Interviewer: The target is an SRPBCC domain-containing protein from Actinomycetes.

Target sequence: MRIIDTSVVVAAPVDVVWRTLLDFGAYPLWNPFIVSISGAAVVGARLTVRIRPPGGRAMTFTPTVRAVEPGRRLSWRGAAPVPGLFAGVHEFVLDADGDRTVVGHRERFTGLLVPLLRGTLDRTARGFVECNEALRARAGTRPAGPAAGV

Starting minibinder: MKKYFTEKEKEKKADKLVEKFEKNGKINPGIEEDVMELLFSSPDGSPEYRKILLKLAKKMLKK

Designer: All structures and outcomes here are model predictions, untested by experiment.

Interviewer: Is binding predicted to diminish with p.Leu53Trp in the binder?

Designer: Yes, it is. Leu53, in helix 3, rests against the target's Pro81. Tryptophan only grazes Pro81, Val82 and Leu85, and the binder's Ala57 loses the target's Leu113. The large ring seems to fit poorly, so the starting design remains the parent.

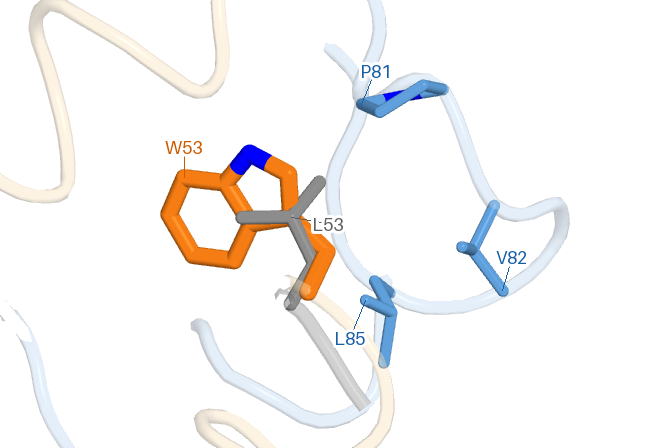
The p.Leu53Trp substitution near Pro81, Val82 and Leu85, with the old side chain gray, the new one orange and target residues blue. Each close-up shows one of several predicted models, with close polar atoms joined by dashes; some don't hold up in repeat predictions, and the text doesn't count them.

Interviewer: Does p.Glu33His/p.Gly45Leu/p.Tyr49Thr outperform the parent?

Designer: No, it underperforms in the prediction. In helix 2, histidine keeps a hydrogen bond to the target's Arg57 but loses Glu33's salt bridges to Arg57 and Arg123. Leu45, in a loop, gains contact with the target's Pro81 and Val82, while Thr49 gives up tyrosine's hold on Pro81. The whole binder also shifts, so no single cause stands out.

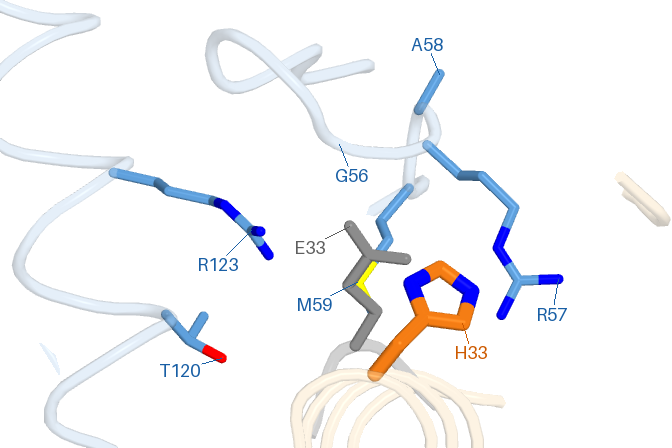
The p.Glu33His substitution with target residues including Arg57, Met59 and Arg123.

Interviewer: What is the expected outcome of p.Glu33Gln/p.Glu37Leu/p.Leu39Phe?

Designer: Diminished binding is predicted. Removing both glutamates from helix 2 removes their salt bridges to the target's Arg57. Leu37 also lacks the hydrogen bond to the backbone of the target's Thr60, and Phe39 loses a backbone hydrogen bond with the target's Ala80. Any of these could contribute.

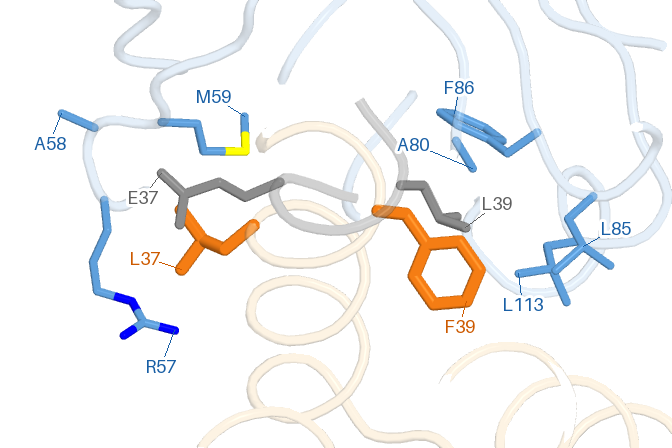
The p.Leu39Phe and p.Glu37Leu substitutions with target Arg57, Met59, Ala80 and Phe86.

Interviewer: Would p.Glu32Ile/p.Glu33Ala/p.Ser42Asp make a stronger or weaker binder?

Designer: Weaker, by prediction. Glu32 hydrogen-bonds to the target's Gly119 and Thr120, which an isoleucine side chain cannot do. Ala33 hardly reaches the target's Arg57, and Asp42 loses a backbone hydrogen bond to the target's Thr62. New contacts elsewhere apparently fail to compensate.

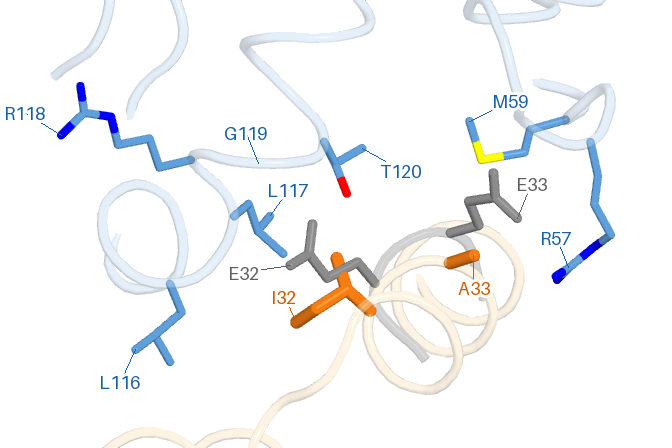
The p.Glu32Ile and p.Glu33Ala substitutions with target Arg57, Leu117, Gly119 and Thr120.

Interviewer: Does p.Val35Leu bind more or less avidly than the parent?

Designer: More avidly, the model predicts. Both side chains reach from helix 2 to the target's Leu117, but the longer leucine may fill the space better. The binder's Met36 also picks up the target's Met59 and Leu117, while leaving Thr120. This design becomes the parent.

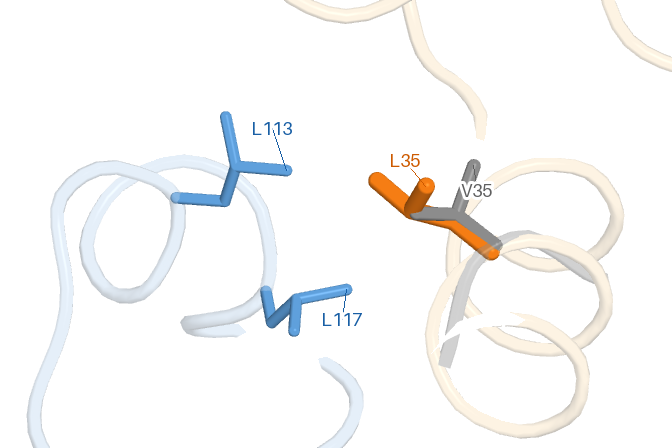
The p.Val35Leu substitution with target Leu113 and Leu117.

Interviewer: Is binding diminished with p.Leu39Trp?

Designer: Yes, predicted binding falls sharply. Leu39 sits against the target's Ala80, Phe86 and Leu113. Tryptophan loses both Phe86 and the backbone hydrogen bond with Ala80. Its bulk probably keeps the two backbones from meeting properly.

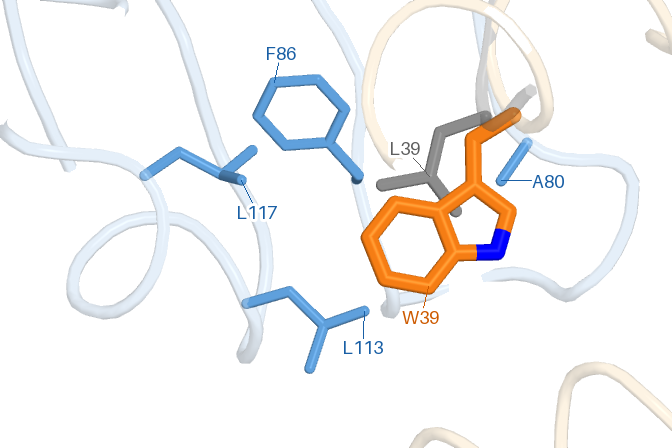
The p.Leu39Trp substitution with target Ala80, Phe86, Leu113 and Leu117.

Interviewer: Does p.Glu32Leu/p.Ser41Phe/p.Pro43Val do better than the parent?

Designer: No, it is predicted to do worse. Leu32 touches the target's Leu116 and Leu117 but forfeits the hydrogen bonds to Gly119 and Thr120. In the loop, Phe41 keeps the backbone bond to the target's Thr62, while Val43 mostly lets go of Arg46. The binder's Glu33 also loses the target's Arg57, so several losses coincide.

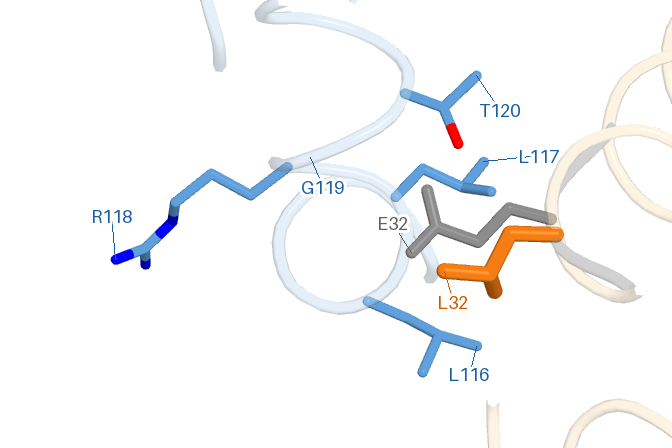
The p.Glu32Leu substitution with target Leu116 through Thr120.

Interviewer: What do you expect from p.Asp34Tyr?

Designer: Much weaker binding is expected. Asp34, in helix 2, forms a salt bridge with the target's Arg57, which the uncharged tyrosine only brushes. The neighboring Glu33 loses some of its grip on that arginine too, suggesting that the binder's acidic residues hold it cooperatively.

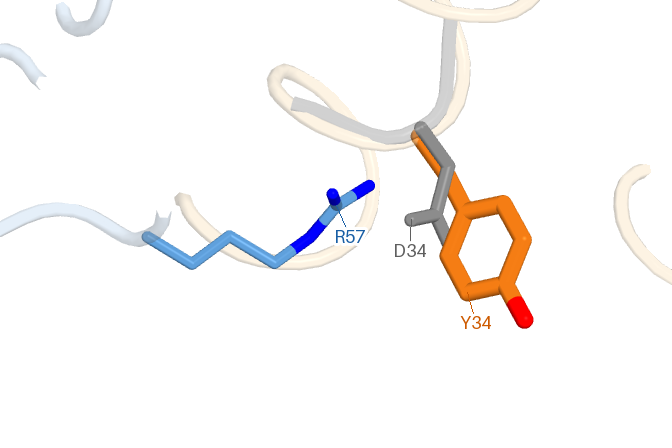
The p.Asp34Tyr substitution with target Arg57.

Interviewer: Would you call p.Asp44Phe stronger or weaker?

Designer: Stronger, as modelled. This loop aspartate pairs with the target's Arg46 in the starting design, but in the current parent it scarcely touches it. Phenylalanine lies against Arg46, and aromatic rings generally make good partners for arginine's flat, charged end. It is carried forward alongside Leu35.

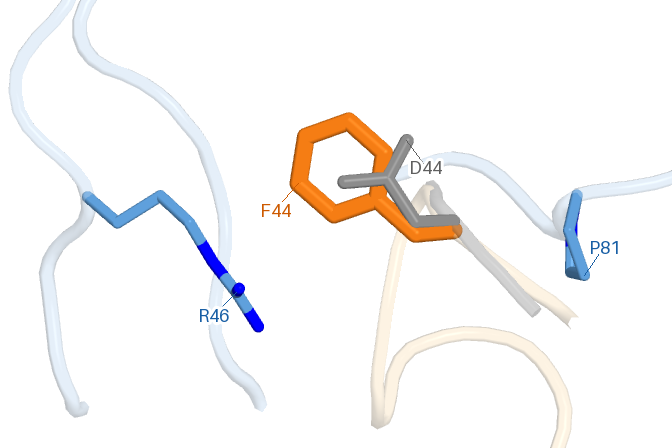
The p.Asp44Phe substitution with target Arg46 and Pro81.

Interviewer: Is p.Glu37Gln more or less avid than the parent?

Designer: Less avid, in the prediction. Glutamine retains the contact with the target's Met59 and the hydrogen bond to Thr60's backbone, but loses the salt bridge to Arg57. Since the shape hardly changes, the negative charge is probably what matters.

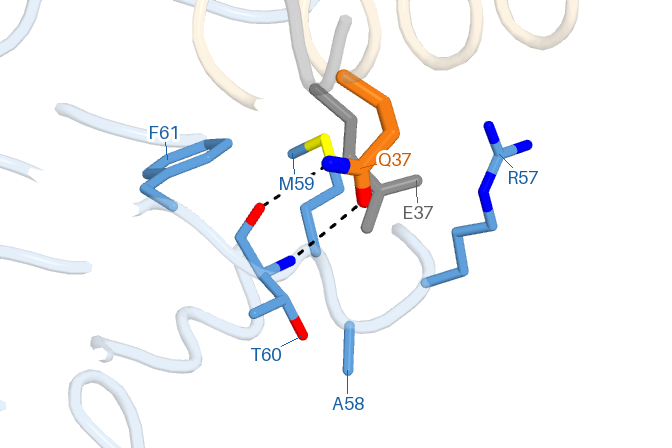
The p.Glu37Gln substitution with target Arg57 through Phe61.

Interviewer: Does p.Phe40Trp/p.Phe44Arg/p.Gly45Ala diminish binding?

Designer: Yes, the model says it does. At the end of helix 2, Trp40 keeps phenylalanine's contacts, including the target's Phe61, Phe86 and Phe109, and adds hydrogen bonds to the backbone of Gly78 and Phe86. Ala45 meets the target's Pro81. But Arg44 abandons the target's Arg46, whose charge it shares. That may outweigh the gains, though the substitutions are not separated.

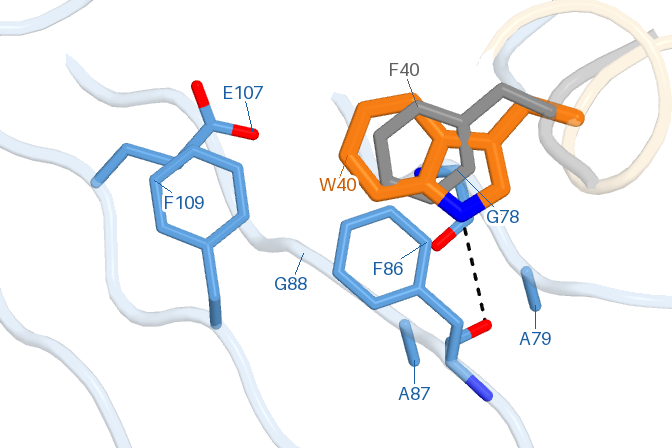
The p.Phe40Trp substitution with target residues including Gly78, Phe86 and Phe109.

Interviewer: Does p.Glu32Met outperform the parent?

Designer: No, it is predicted to fall far short. Methionine still touches the target's Leu117 but loses every hydrogen bond to Gly119 and Thr120, and some neighboring contacts go as well. Like isoleucine and leucine here, it cannot replace glutamate's polar tip, which appears to anchor helix 2.

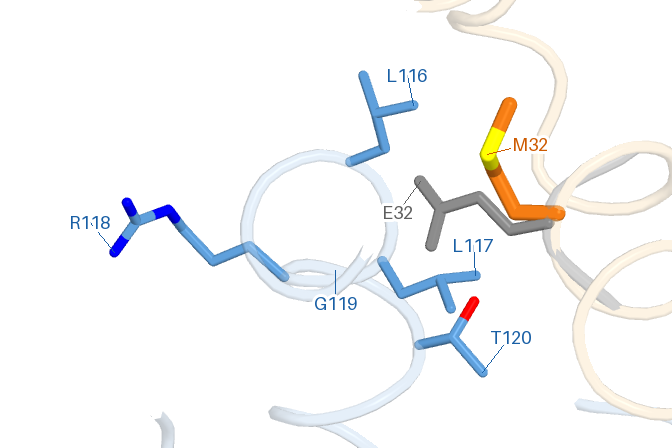
The p.Glu32Met substitution with target Leu116 through Thr120.

Interviewer: What is the expected result of p.Pro29Lys/p.Phe40Met/p.Arg50Lys?

Designer: Improved binding is predicted. Pro29 hardly touches the target, whereas lysine hydrogen-bonds to the backbone of its Gly55 and lies along Arg123. Met40 touches fewer target residues than phenylalanine but retains Phe61, Gly78, Phe86 and the backbone bond with Thr62. Lys50 keeps arginine's contacts with the target's Pro81 and Val82. The credit cannot be divided, and all three enter the parent.

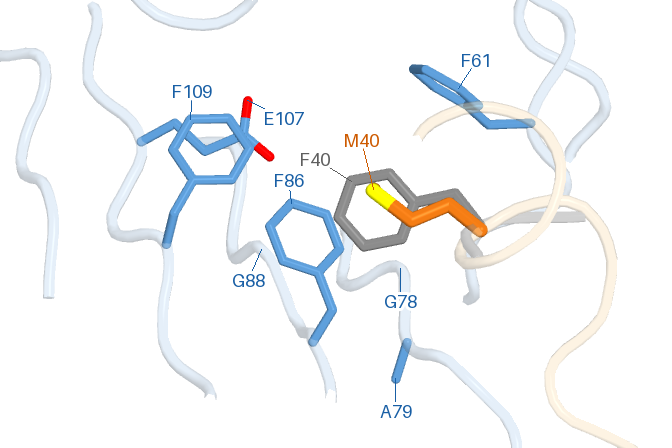
The p.Phe40Met substitution with target residues including Phe61, Gly78 and Phe86.

Interviewer: Would p.Glu37Asp/p.Leu39Met/p.Gly45Glu be stronger or weaker?

Designer: Much weaker, by prediction. Asp37 preserves the salt bridge with the target's Arg57, but the shorter side chain misses Met59 and Thr60. Met39 loses the backbone bond with the target's Ala80, as phenylalanine and tryptophan do, and Glu45 adds contact with Pro81. Precise fit at 37 and 39 may matter, although neither is isolated here.

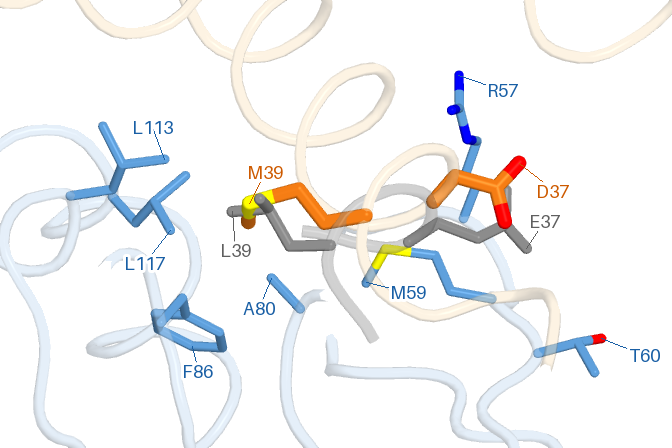
The p.Leu39Met and p.Glu37Asp substitutions with target Arg57, Met59, Thr60, Ala80 and Phe86.

Interviewer: Does p.Met36Phe bind more or less avidly?

Designer: About equally, according to the model. Met36 sits among the target's Met59, Phe61, Phe86, Phe109, Leu117 and Leu121. Phenylalanine keeps them all and adds Thr120. This hydrophobic pocket seems to accept either side chain, and the parent keeps methionine.

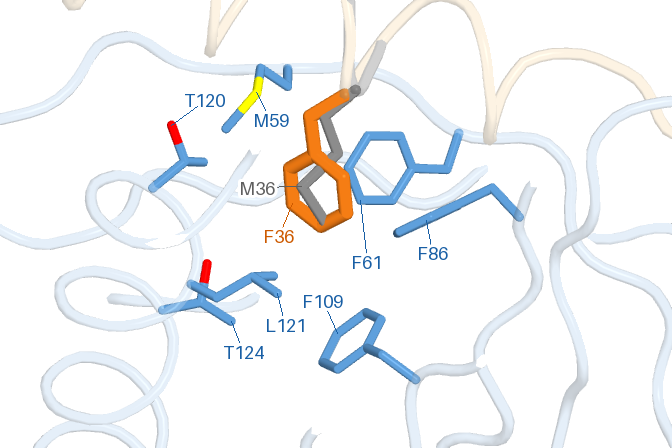
The p.Met36Phe substitution with target residues including Phe61, Phe86, Phe109 and Leu121.

Interviewer: Is binding reduced with p.Ile27Tyr/p.Glu37Gln/p.Tyr49Phe?

Designer: Yes, the predicted drop is large. Tyr27, in a loop, keeps contact with the target's Leu116 and adds a hydrogen bond to its backbone, while Phe49 stays on the target's Pro81. Gln37 again loses the salt bridge to Arg57. That substitution is unfavorable alone, but the contacts do not clearly explain the larger drop.

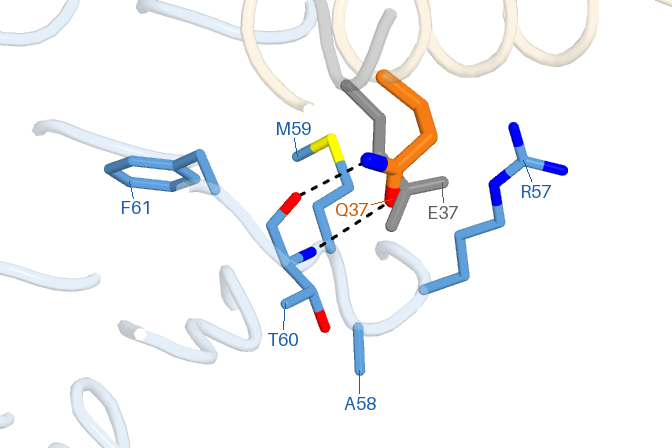
The p.Glu37Gln substitution with target residues including Arg57, Met59 and Thr60.

Interviewer: Does p.Ser41Gly outperform the parent?

Designer: No, they are predicted to perform alike. This loop position bonds to the target's Thr62 through its backbone, which glycine does equally well. The side chain seems dispensable, and the parent stays unchanged.

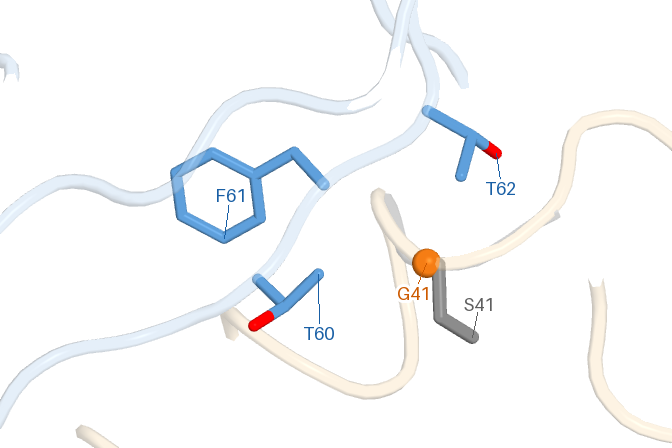
The p.Ser41Gly substitution with target Thr60, Phe61 and Thr62.

Interviewer: What outcome is expected for p.Glu33Asp/p.Leu35Val/p.Gly45Pro?

Designer: Greatly diminished binding is predicted. Asp33 leaves the target's Arg57 for Met59, Thr120 and Arg123, and the binder's Lys29 ends up near the like charge of Arg123. Val35 reverses an earlier gain, and the binder's Met36 loses the target's Met59 and Leu117. Pro45 gains contact with the target's Pro81, apparently too little to compensate.

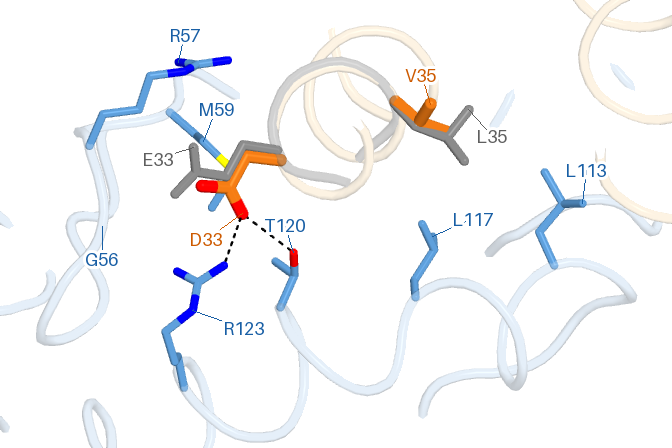
The p.Glu33Asp and p.Leu35Val substitutions with target Arg57, Leu117, Thr120 and Arg123.

Interviewer: Would p.Leu35Phe be stronger or weaker?

Designer: Neither; predicted binding is comparable. Phenylalanine trades the target's Leu117 for Leu113, another part of the same hydrophobic surface. Either side chain seems to serve, and leucine stays.

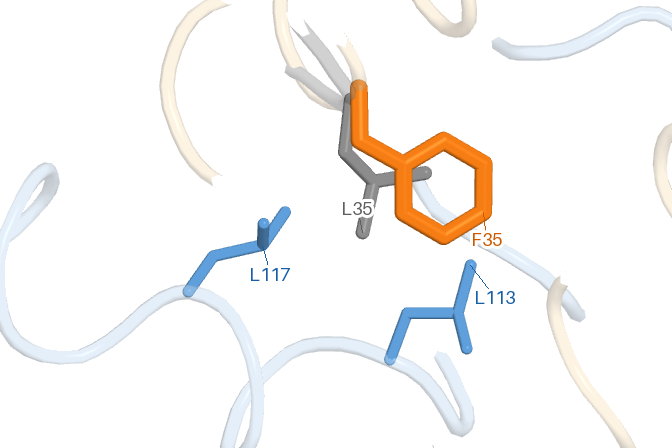
The p.Leu35Phe substitution with target Leu113 and Leu117.

Interviewer: Which design is best overall?

Designer: The one carrying p.Pro29Lys/p.Val35Leu/p.Phe40Met/p.Asp44Phe/p.Arg50Lys. It is predicted to bind far better than the starting design, with a confidently modelled interface.

Its sequence: MKKYFTEKEKEKKADKLVEKFEKNGKINKGIEEDLMELLMSSPFGSPEYKKILLKLAKKMLKK

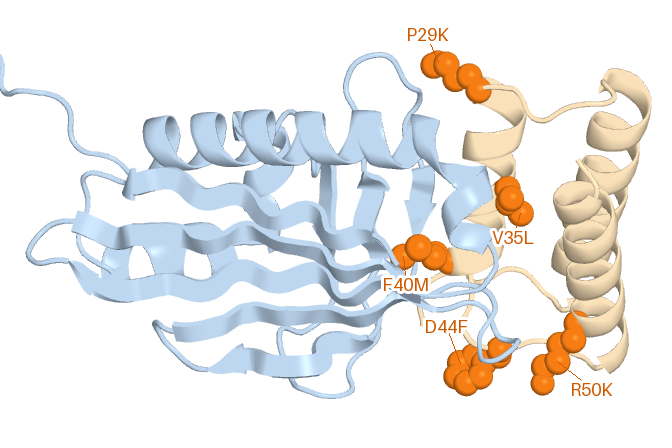
The final complex, with the target pale blue, the binder pale orange and side chains that differ from the start as orange spheres.

Interviewer: What does this target want from a binder?

Designer: The predictions favor a helix with a hydrophobic face and precisely placed acids. The face takes leucine or phenylalanine at 35, methionine or phenylalanine at 36, leucine at 39 and, in the best design, methionine at 40. Together they cover the target's Phe61, Phe86, Phe109, Leu113 and Leu117, with backbone bonds to Ala80 and Thr62. Glu32 should reach the target's Gly119 and Thr120, while Glu33, Asp34 and Glu37 gather around its Arg57.

Beyond that helix, they favor an aromatic ring at 44 against the target's Arg46, and helix 3 covering its Pro81, Val82 and Leu112 to Leu116. Lys29 and Lys50 belong to the best design, though their separate value is unknown. The predictions argue against a hydrophobic residue at 32, removing the charge at 34 or 37, and tryptophan at 39 or 53.